The binder covered a patch on an ATP-grasp domain-containing protein from Streptomyces, made up of a helix near the end of the chain, a short stretch of strand and the neighboring loops. The patch mixed hydrophobic side chains with charged ones and with exposed backbone.

Target sequence: MEFAAEHGWPLFVKPARAGSSIGITKVEDPADLDEAIEEARRHDPKVIVEALLRGREIECGVLEYEDGARASLPAEIPPVSSHSFYDFEAKYIDSAAGIVPARLTEEQTRRVQELAVAAFEAASCEGLVRADFFLLDSGEFVINEINTMPGFTPISMYPRMWQESGVSYPELVDRLLQAALRRSTGLR

Starting binder sequence: MSEAHRRFQKQILKMLKEMAELGTQSDIVSDITYEEVDGIERITFTYRGKTEVLENLKLKVIDEQ

The two are predicted to dock like this:
């Protein structure tokens, strides 16, 4: 299978309907892949193979304008310090300390912005999202998730990305409220 | 109402609630208050100098059709 050659190891093999960790196998050795697939199939005839993504964490804000969705400058979430006993708590602290703009080339910045808008449109989103990616060592961006409910305090990453892009917090709020008031009741 | 529309309404509600909880305001939005009465969430706020009321007509009102 060429999937691992493109995305690397380890892989996670799981049943398609995995609401829990049942039937999920972390595969570090290609020789174990067939067994992992067989185990996942005991729980669902459809099996999903996911790579453990290693790379830089990049986020990009998307905002709906009247003429289409637009992307912010991307942000980079630095890796958590290697001090193991603080990994969980440091993750929450470091998320507030993201780097905006992400340290990307102009081409990389344009590429992730294009992907963020494409994700917004493909998922038929409205209003806003924060699109989260990994930038792999190969140079490829892979979407991790689309967050439709990002934090929205003035120091949250989503507004910070827009502020760095030239859209102030008041303007961001204004734009969202104008759209909401035109849509929210149908009676206005 | 589409699912995307409901998500957008929830996004606005989340934004306004967070602003209210932190006391965040600006020239554009201030005096944000939140209440829930009889299954209707209501946010009252001053927007561009005017008092506005945004009612999130809870799903039971929307779904009754």
């Amino acid at each position: 299978m060429e999937f691992a050659a493109e995305h690397g190891w380890p892989l996670f093999v799981k049943p398609a309907r995995a609401g829990s960790s049942i039937g999920i196998t972390k595969v570090e050795d290609p020789a174990d892949l067939d067994e992992a697939i067989e185990e996942a199939r005991r729980h669902d005839p459809k099996v999903i193979v996911e790579a453990l993504l290693r790379g830089r964490e990049i986020e990009c804000g998307v905002l709906e304008y009247e003429d289409g969705a637009r992307a912010s400058l991307p942000a980079e979430i630095p890796p958590v310090s290697s001090h193991s006993f603080y990994d969980f708590e440091a993750k929450y602290i470091d998320s507030a300390a993201g780097i905006v703009p992400a340290r990307l080339t102009e081409e990389q910045t344009r590429r992730v912005q294009e992907l963020a808008v494409a994700a917004f449109e493909a998922a038929s989103c409205e209003g806003l999202v924060r699109a989260d990616f990994f930038l792999l060592d190969s140079g490829e961006f892979v979407i991790n998730e689309i967050n439709t409910m990002p934090g929205f305090t003035p120091i949250s990453m989503y507004p910070r990305m827009w502020q760095e892009s030239g859209v102030s917090y008041p303007e961001l709020v204004d734009r969202l409220l104008q759209a909401a008031l035109r849509r929210s009741t149908g009676l206005r | 109402m589409s699912e995307a529309h409901r998500r957008f309404q929830k996004q606005i509600l989340k934004m306004l609630k967070e602003m209210a909880e932190l006391g965040t305001q600006s020239d554009i939005v201030s005096d944000i208050t939140y209440e829930e009465v009889d299954g209707i969430e209501r946010i009252t706020f001053t927007y561009r100098g005017k008092t506005e009321v945004l009612e999130n007509l809870k799903l039971k009102v929307i779904d009754e059709q």

The 65-residue binder laid its first helix across this surface, with the following loop and its second strand alongside. Each variant made a single swap in the best design so far and was compared with it. All structures and changes in binding described here came from computational prediction, and none was observed in an experiment.

## Variant 1: A4→G

With A4→G, the design was expected to bind about as well as before. The binder's A4, early in the first helix, had rested against the target's E126, and glycine only grazed it. The methyl group apparently contributed little, and the starting design was retained.

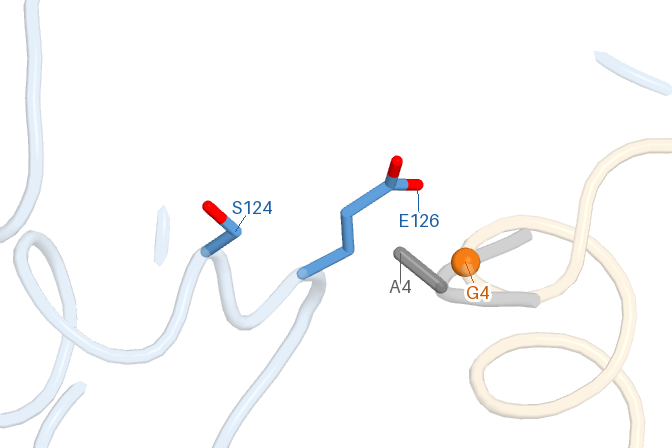
A4→G near target S124 and E126, with the old side chain in gray, the new one in orange and target residues in blue. In every panel, a dashed line is a polar contact in that particular model; the text follows the consensus of the predictions, so the two can differ.

## Variant 2: R48→Q

R48→Q left predicted binding essentially unchanged. The binder's loop arginine had formed a salt bridge with target D174, whereas neutral glutamine only brushed D174 and Q178. Binder S26 and V29 also lost touch with the target. Exposed salt bridges compete with water, which may explain the tolerance. R48 stayed.

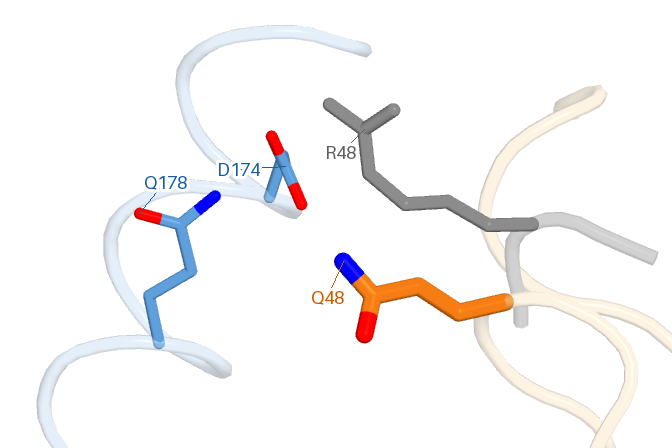
R48→Q beside target D174 and Q178.

## Variant 3: V29→I

The V29→I variant was expected to be neither a stronger nor a weaker binder. In the loop after the binder's first helix, both valine and isoleucine lay against target V173. The extra carbon found no new partner, and valine was kept.

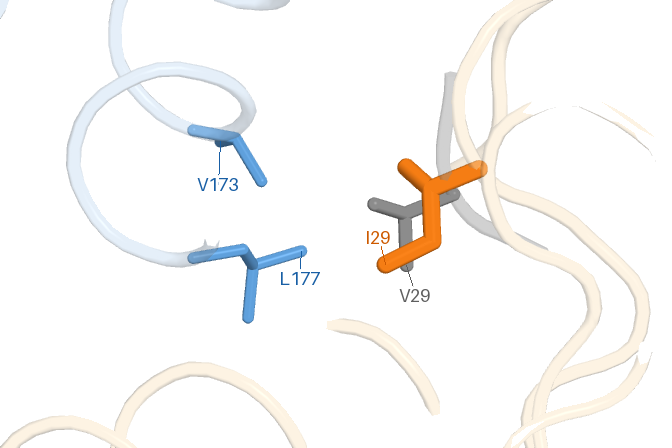
V29→I beside target V173 and L177.

## Variant 4: F45→W

F45→W was expected to make a weaker binder. From the binder's second strand, F45 had pressed on L177 of the target helix. The prediction gave no reliable pose with tryptophan, so its contacts were unknown. The larger ring may have been hard to accommodate, and the swap was dropped.

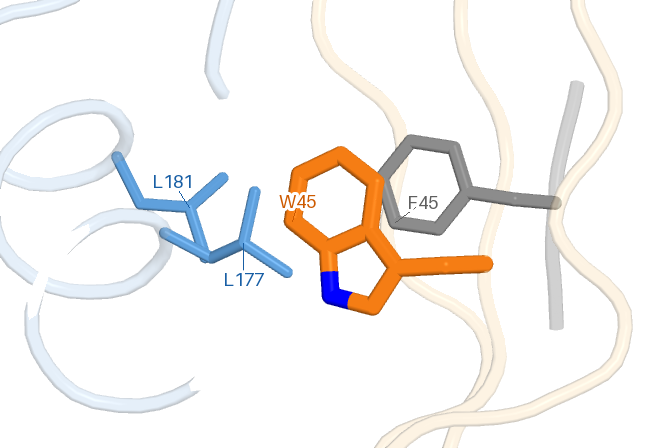
F45→W near target L177 and L181.

## Variant 5: Q11→F

After Q11→F, the design was expected to be a much stronger binder. In the binder's first helix, Q11 had hydrogen-bonded to the backbone of target L128 and T148 while touching L128 and M149. Phenylalanine gave up those bonds, kept the packing and extended it to target F152 and L176.

Nearby, binder F8 reached target L128 and L176, and binder K14 gained a hydrogen bond to the backbone of target P150, although binder K10 and E18 lost contacts. Burying a ring among hydrophobic side chains probably outweighed the lost polar interactions. This became the best design so far.

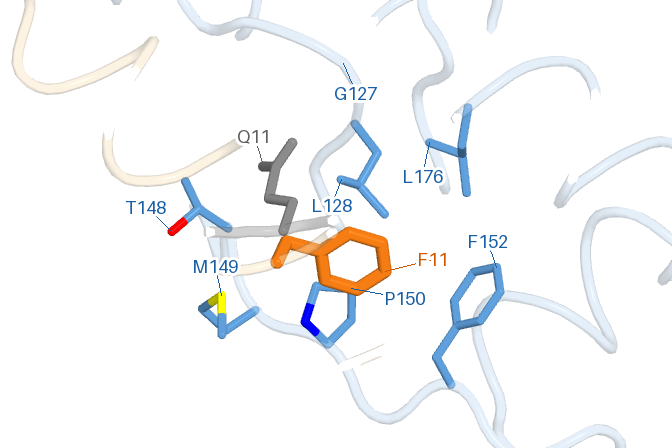
Q11→F among target L128, T148, M149, F152 and L176.

## Variant 6: R7→E

No real change in binding was predicted for R7→E. Arginine in the binder's first helix had leaned on target T148, and glutamate hydrogen-bonded to it instead. Binder H5 also picked up target E126. Charge seemed to matter little here, and the swap was not carried forward.

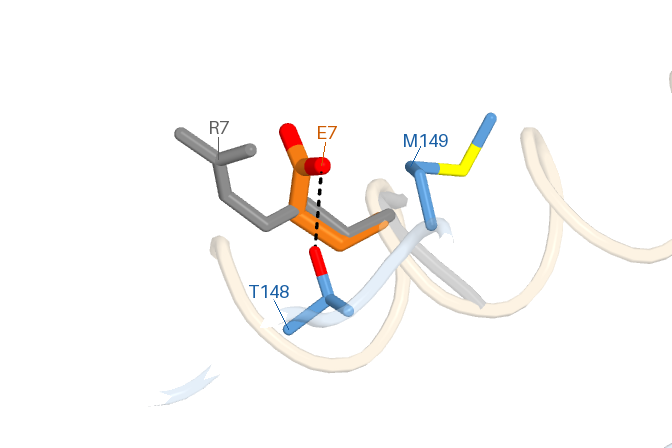
R7→E near target T148 and M149.

## Variant 7: F11→L

A weaker binder was expected from F11→L. Leucine still touched target L128 and M149 but fell short of F152 and L176, and binder F8 lost target L128. Binder K10 and E18 regained contacts without making up the difference. Since glutamine had also missed F152 and L176, the ring's reach seemed to matter beyond hydrophobicity alone. F11 remained.

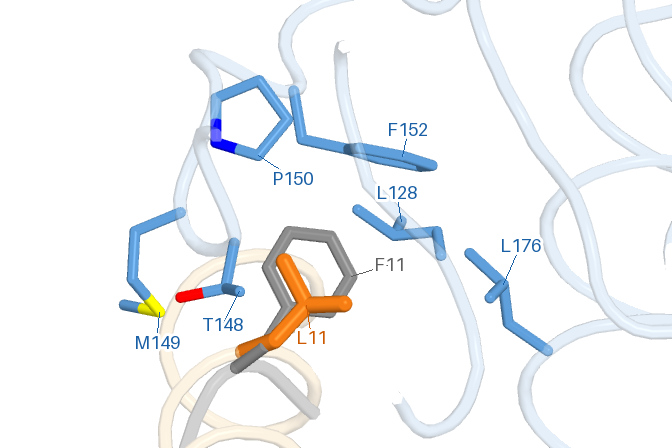
F11→L among target L128, M149, F152 and L176.

## Variant 8: F8→Q

The F8→Q variant was expected to be a weaker binder. A helical turn from F11, the binder's F8 had spanned target E126, G127, L128, L176, A179 and A180. Glutamine retained only E126 and A180, and binder H5 lost a hydrogen bond to target E126. A slimmer, polar side chain presumably covered this largely nonpolar surface poorly, and F8 was kept.

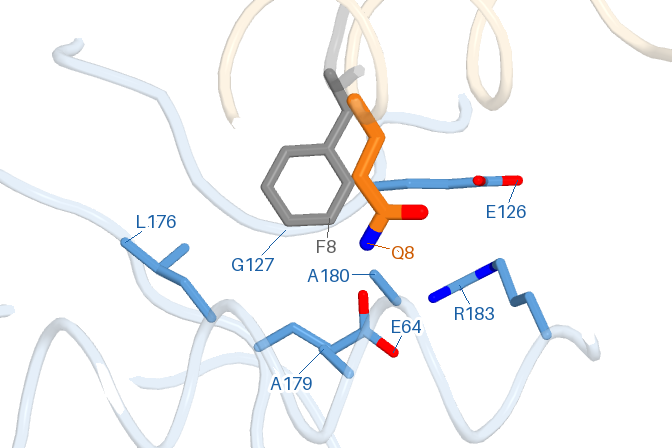
F8→Q among target E126, G127, L176, A179 and A180.

## Variant 9: T24→L

T24→L was expected to give a stronger binder. Just past the binder's first helix, threonine had touched only target Y169 in the best design so far. Leucine lay against both Y169 and P154. Its longer, nonpolar side chain likely suited the faces of these two rings, and L24 was carried forward.

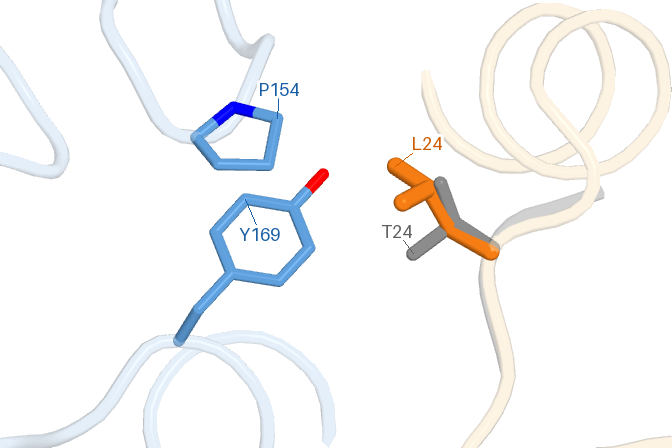
T24→L beside target P154 and Y169.

## Variant 10: K14→F

Predicted binding held about level with K14→F. The lysine, in the binder's first helix, had rested on target M149 and hydrogen-bonded to the backbone of P150. Phenylalanine kept only M149. Unlike the ring at binder position 11, this one reached no additional hydrophobic partner, and K14 stayed.

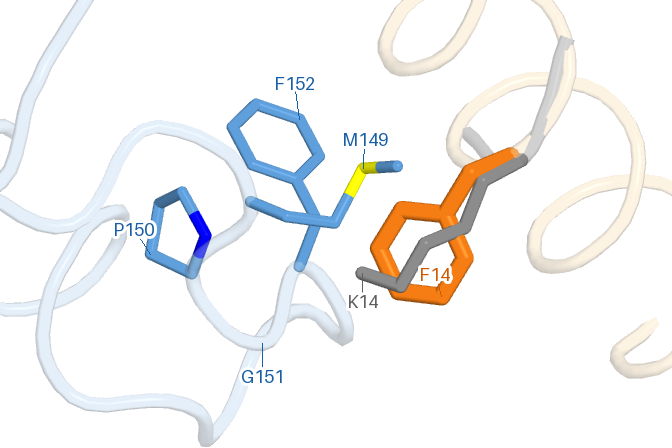
K14→F beside the target loop from M149 to F152.

## Variant 11: Q9→L

With Q9→L, the design was expected to be a stronger binder. Q9, in the binder's first helix, had made no consistent contact with the target, and leucine only skimmed target A180. However, L59 on the binder's fourth strand now settled against A180. The benefit may therefore have been indirect, through packing within the binder. This variant became the best design so far.

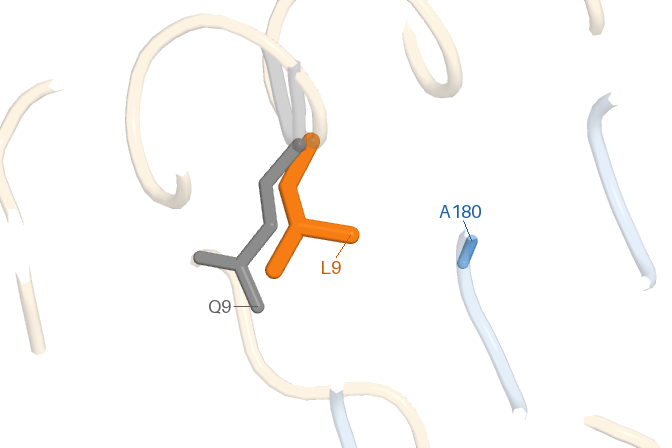
Q9→L near target A180.

## Variant 12: I12→V

The I12→V variant was expected to be a comparable binder. Isoleucine in the binder's first helix had lain on target L176, L177 and A180, while the shorter valine just brushed the last two. Binder R7 also lost target T148. The contacts did not explain why thinner packing cost so little. I12 was retained.

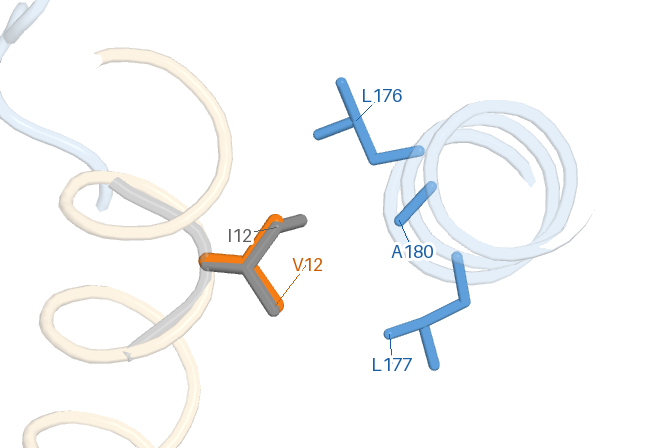
I12→V facing target L176, L177 and A180.

## Variant 13: E18→M

E18→M made no appreciable difference to predicted binding. Late in the binder's first helix, glutamate had grazed target F152 and T153, and methionine sat more fully on both. Meanwhile, binder L22 lost T153, and the hydrogen bond from binder K14 moved from the backbone of target P150 to that of M149. Gains and losses may have canceled, and E18 stayed.

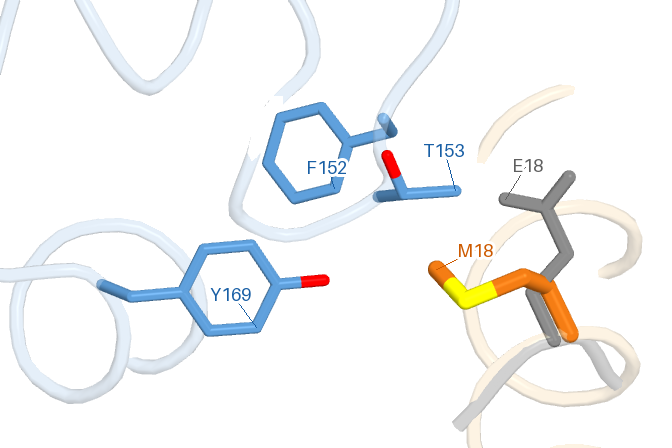
E18→M near target F152, T153 and Y169.

## Variant 14: Y47→H

A stronger binder was expected from Y47→H. On the binder's second strand, tyrosine had hydrogen-bonded to both the side chain and backbone of target D174 and touched D174, L177 and L181. Histidine kept only the side-chain bond and the L177 contact. Binder V29 regained target V173, while binder R7 lost target T148. The smaller ring may have let the surfaces settle together, but the contacts gave no clear explanation. H47 was carried forward.

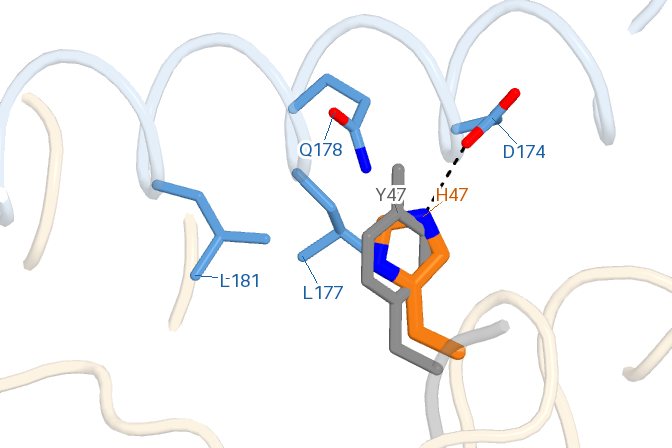
Y47→H beside target D174, L177, Q178 and L181.

## Variant 15: L16→W

L16→W was expected to produce a much weaker binder. Leucine in the binder's first helix had made only glancing contact with target L177, and tryptophan made no lasting contact at all. Binder L59 lost target A180, although binder E18 gained contacts with target F152. So large an effect suggested that the bulky ring disturbed the binder's own packing. L16 was kept.

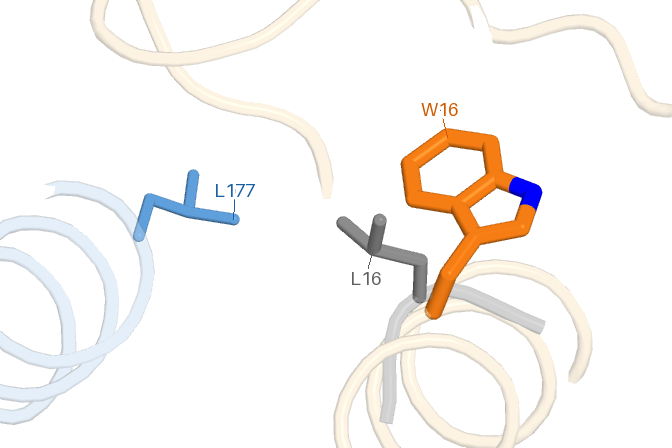
L16→W near target L177.

## Variant 16: H5→A

With H5→A, expected binding stayed about where it was. Near the start of the binder's helix, histidine had hydrogen-bonded to target E126 and touched R183, and alanine kept only R183. Binder S2 took over the bond to E126, perhaps compensating. Binder F8 and L9 gained some packing while F11 and I12 lost some. The swap was not adopted.

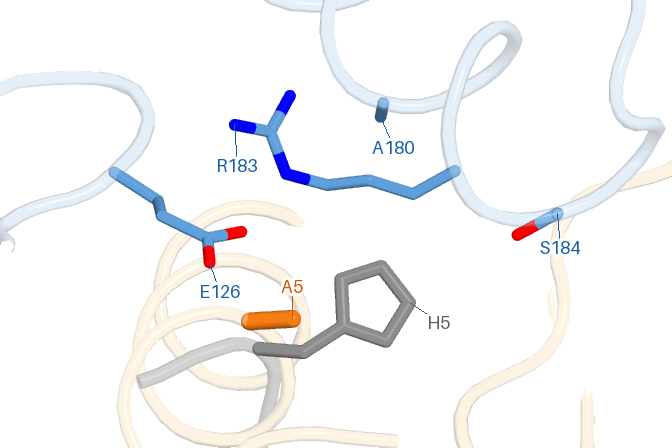
H5→A near target E126, A180, R183 and S184.

## Variant 17: M15→F

The M15→F variant was expected to be a weaker binder. From the middle of the binder's helix, both side chains touched target F152, V173 and L177. Binder K14 lost its hydrogen bond to the backbone of target P150, while binder R7 regained target T148. Flexible methionine may have fitted this space better than a rigid ring, and M15 remained.

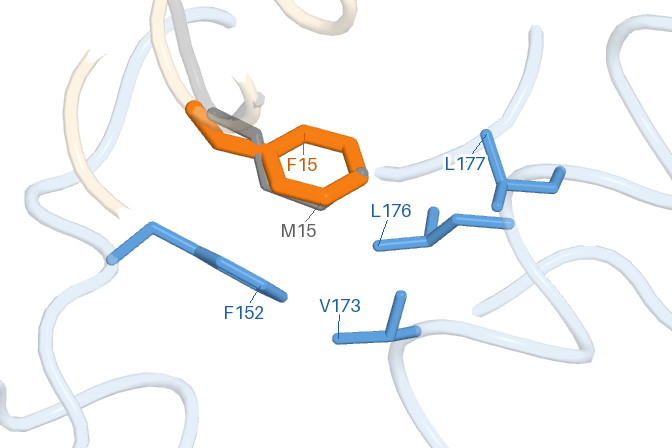
M15→F among target F152, V173, L176 and L177.

## The resulting design

The best design overall carried Q9→L + Q11→F + T24→L + Y47→H. It was expected to be a much stronger binder than the starting design, and its interface was predicted with confidence.

Final binder sequence: MSEAHRRFLKFILKMLKEMAELGLQSDIVSDITYEEVDGIERITFTHRGKTEVLENLKLKVIDEQ

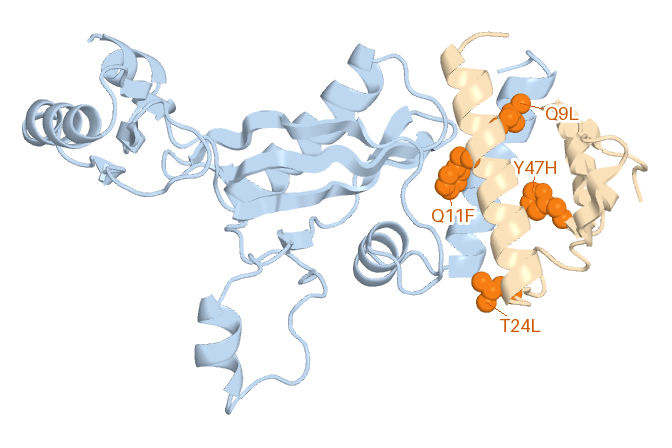
The final complex, with the target in pale blue, the binder in pale orange and the side chains that differ from the start as orange spheres.

## What the target wanted

The predictions favored a hydrophobic helix face laid over target L128, M149, F152, V173, L176, L177 and A180. Phenylalanine suited binder positions 8 and 11, with 11 reaching target F152 and L176, and flexible methionine suited position 15. Around this center, they favored leucine at binder position 24 against target P154 and Y169, leucine at 9, phenylalanine at 45 on target L177, and histidine at 47 hydrogen-bonded to target D174.

The swaps tried at binder positions 4, 5, 7, 12, 14, 18, 29 and 48 changed predicted binding little, even when a hydrogen bond or salt bridge was lost. The predictions argued against glutamine at binder position 8, glutamine or leucine at 11, and added bulk in the form of phenylalanine at 15 or tryptophan at 45 and especially 16.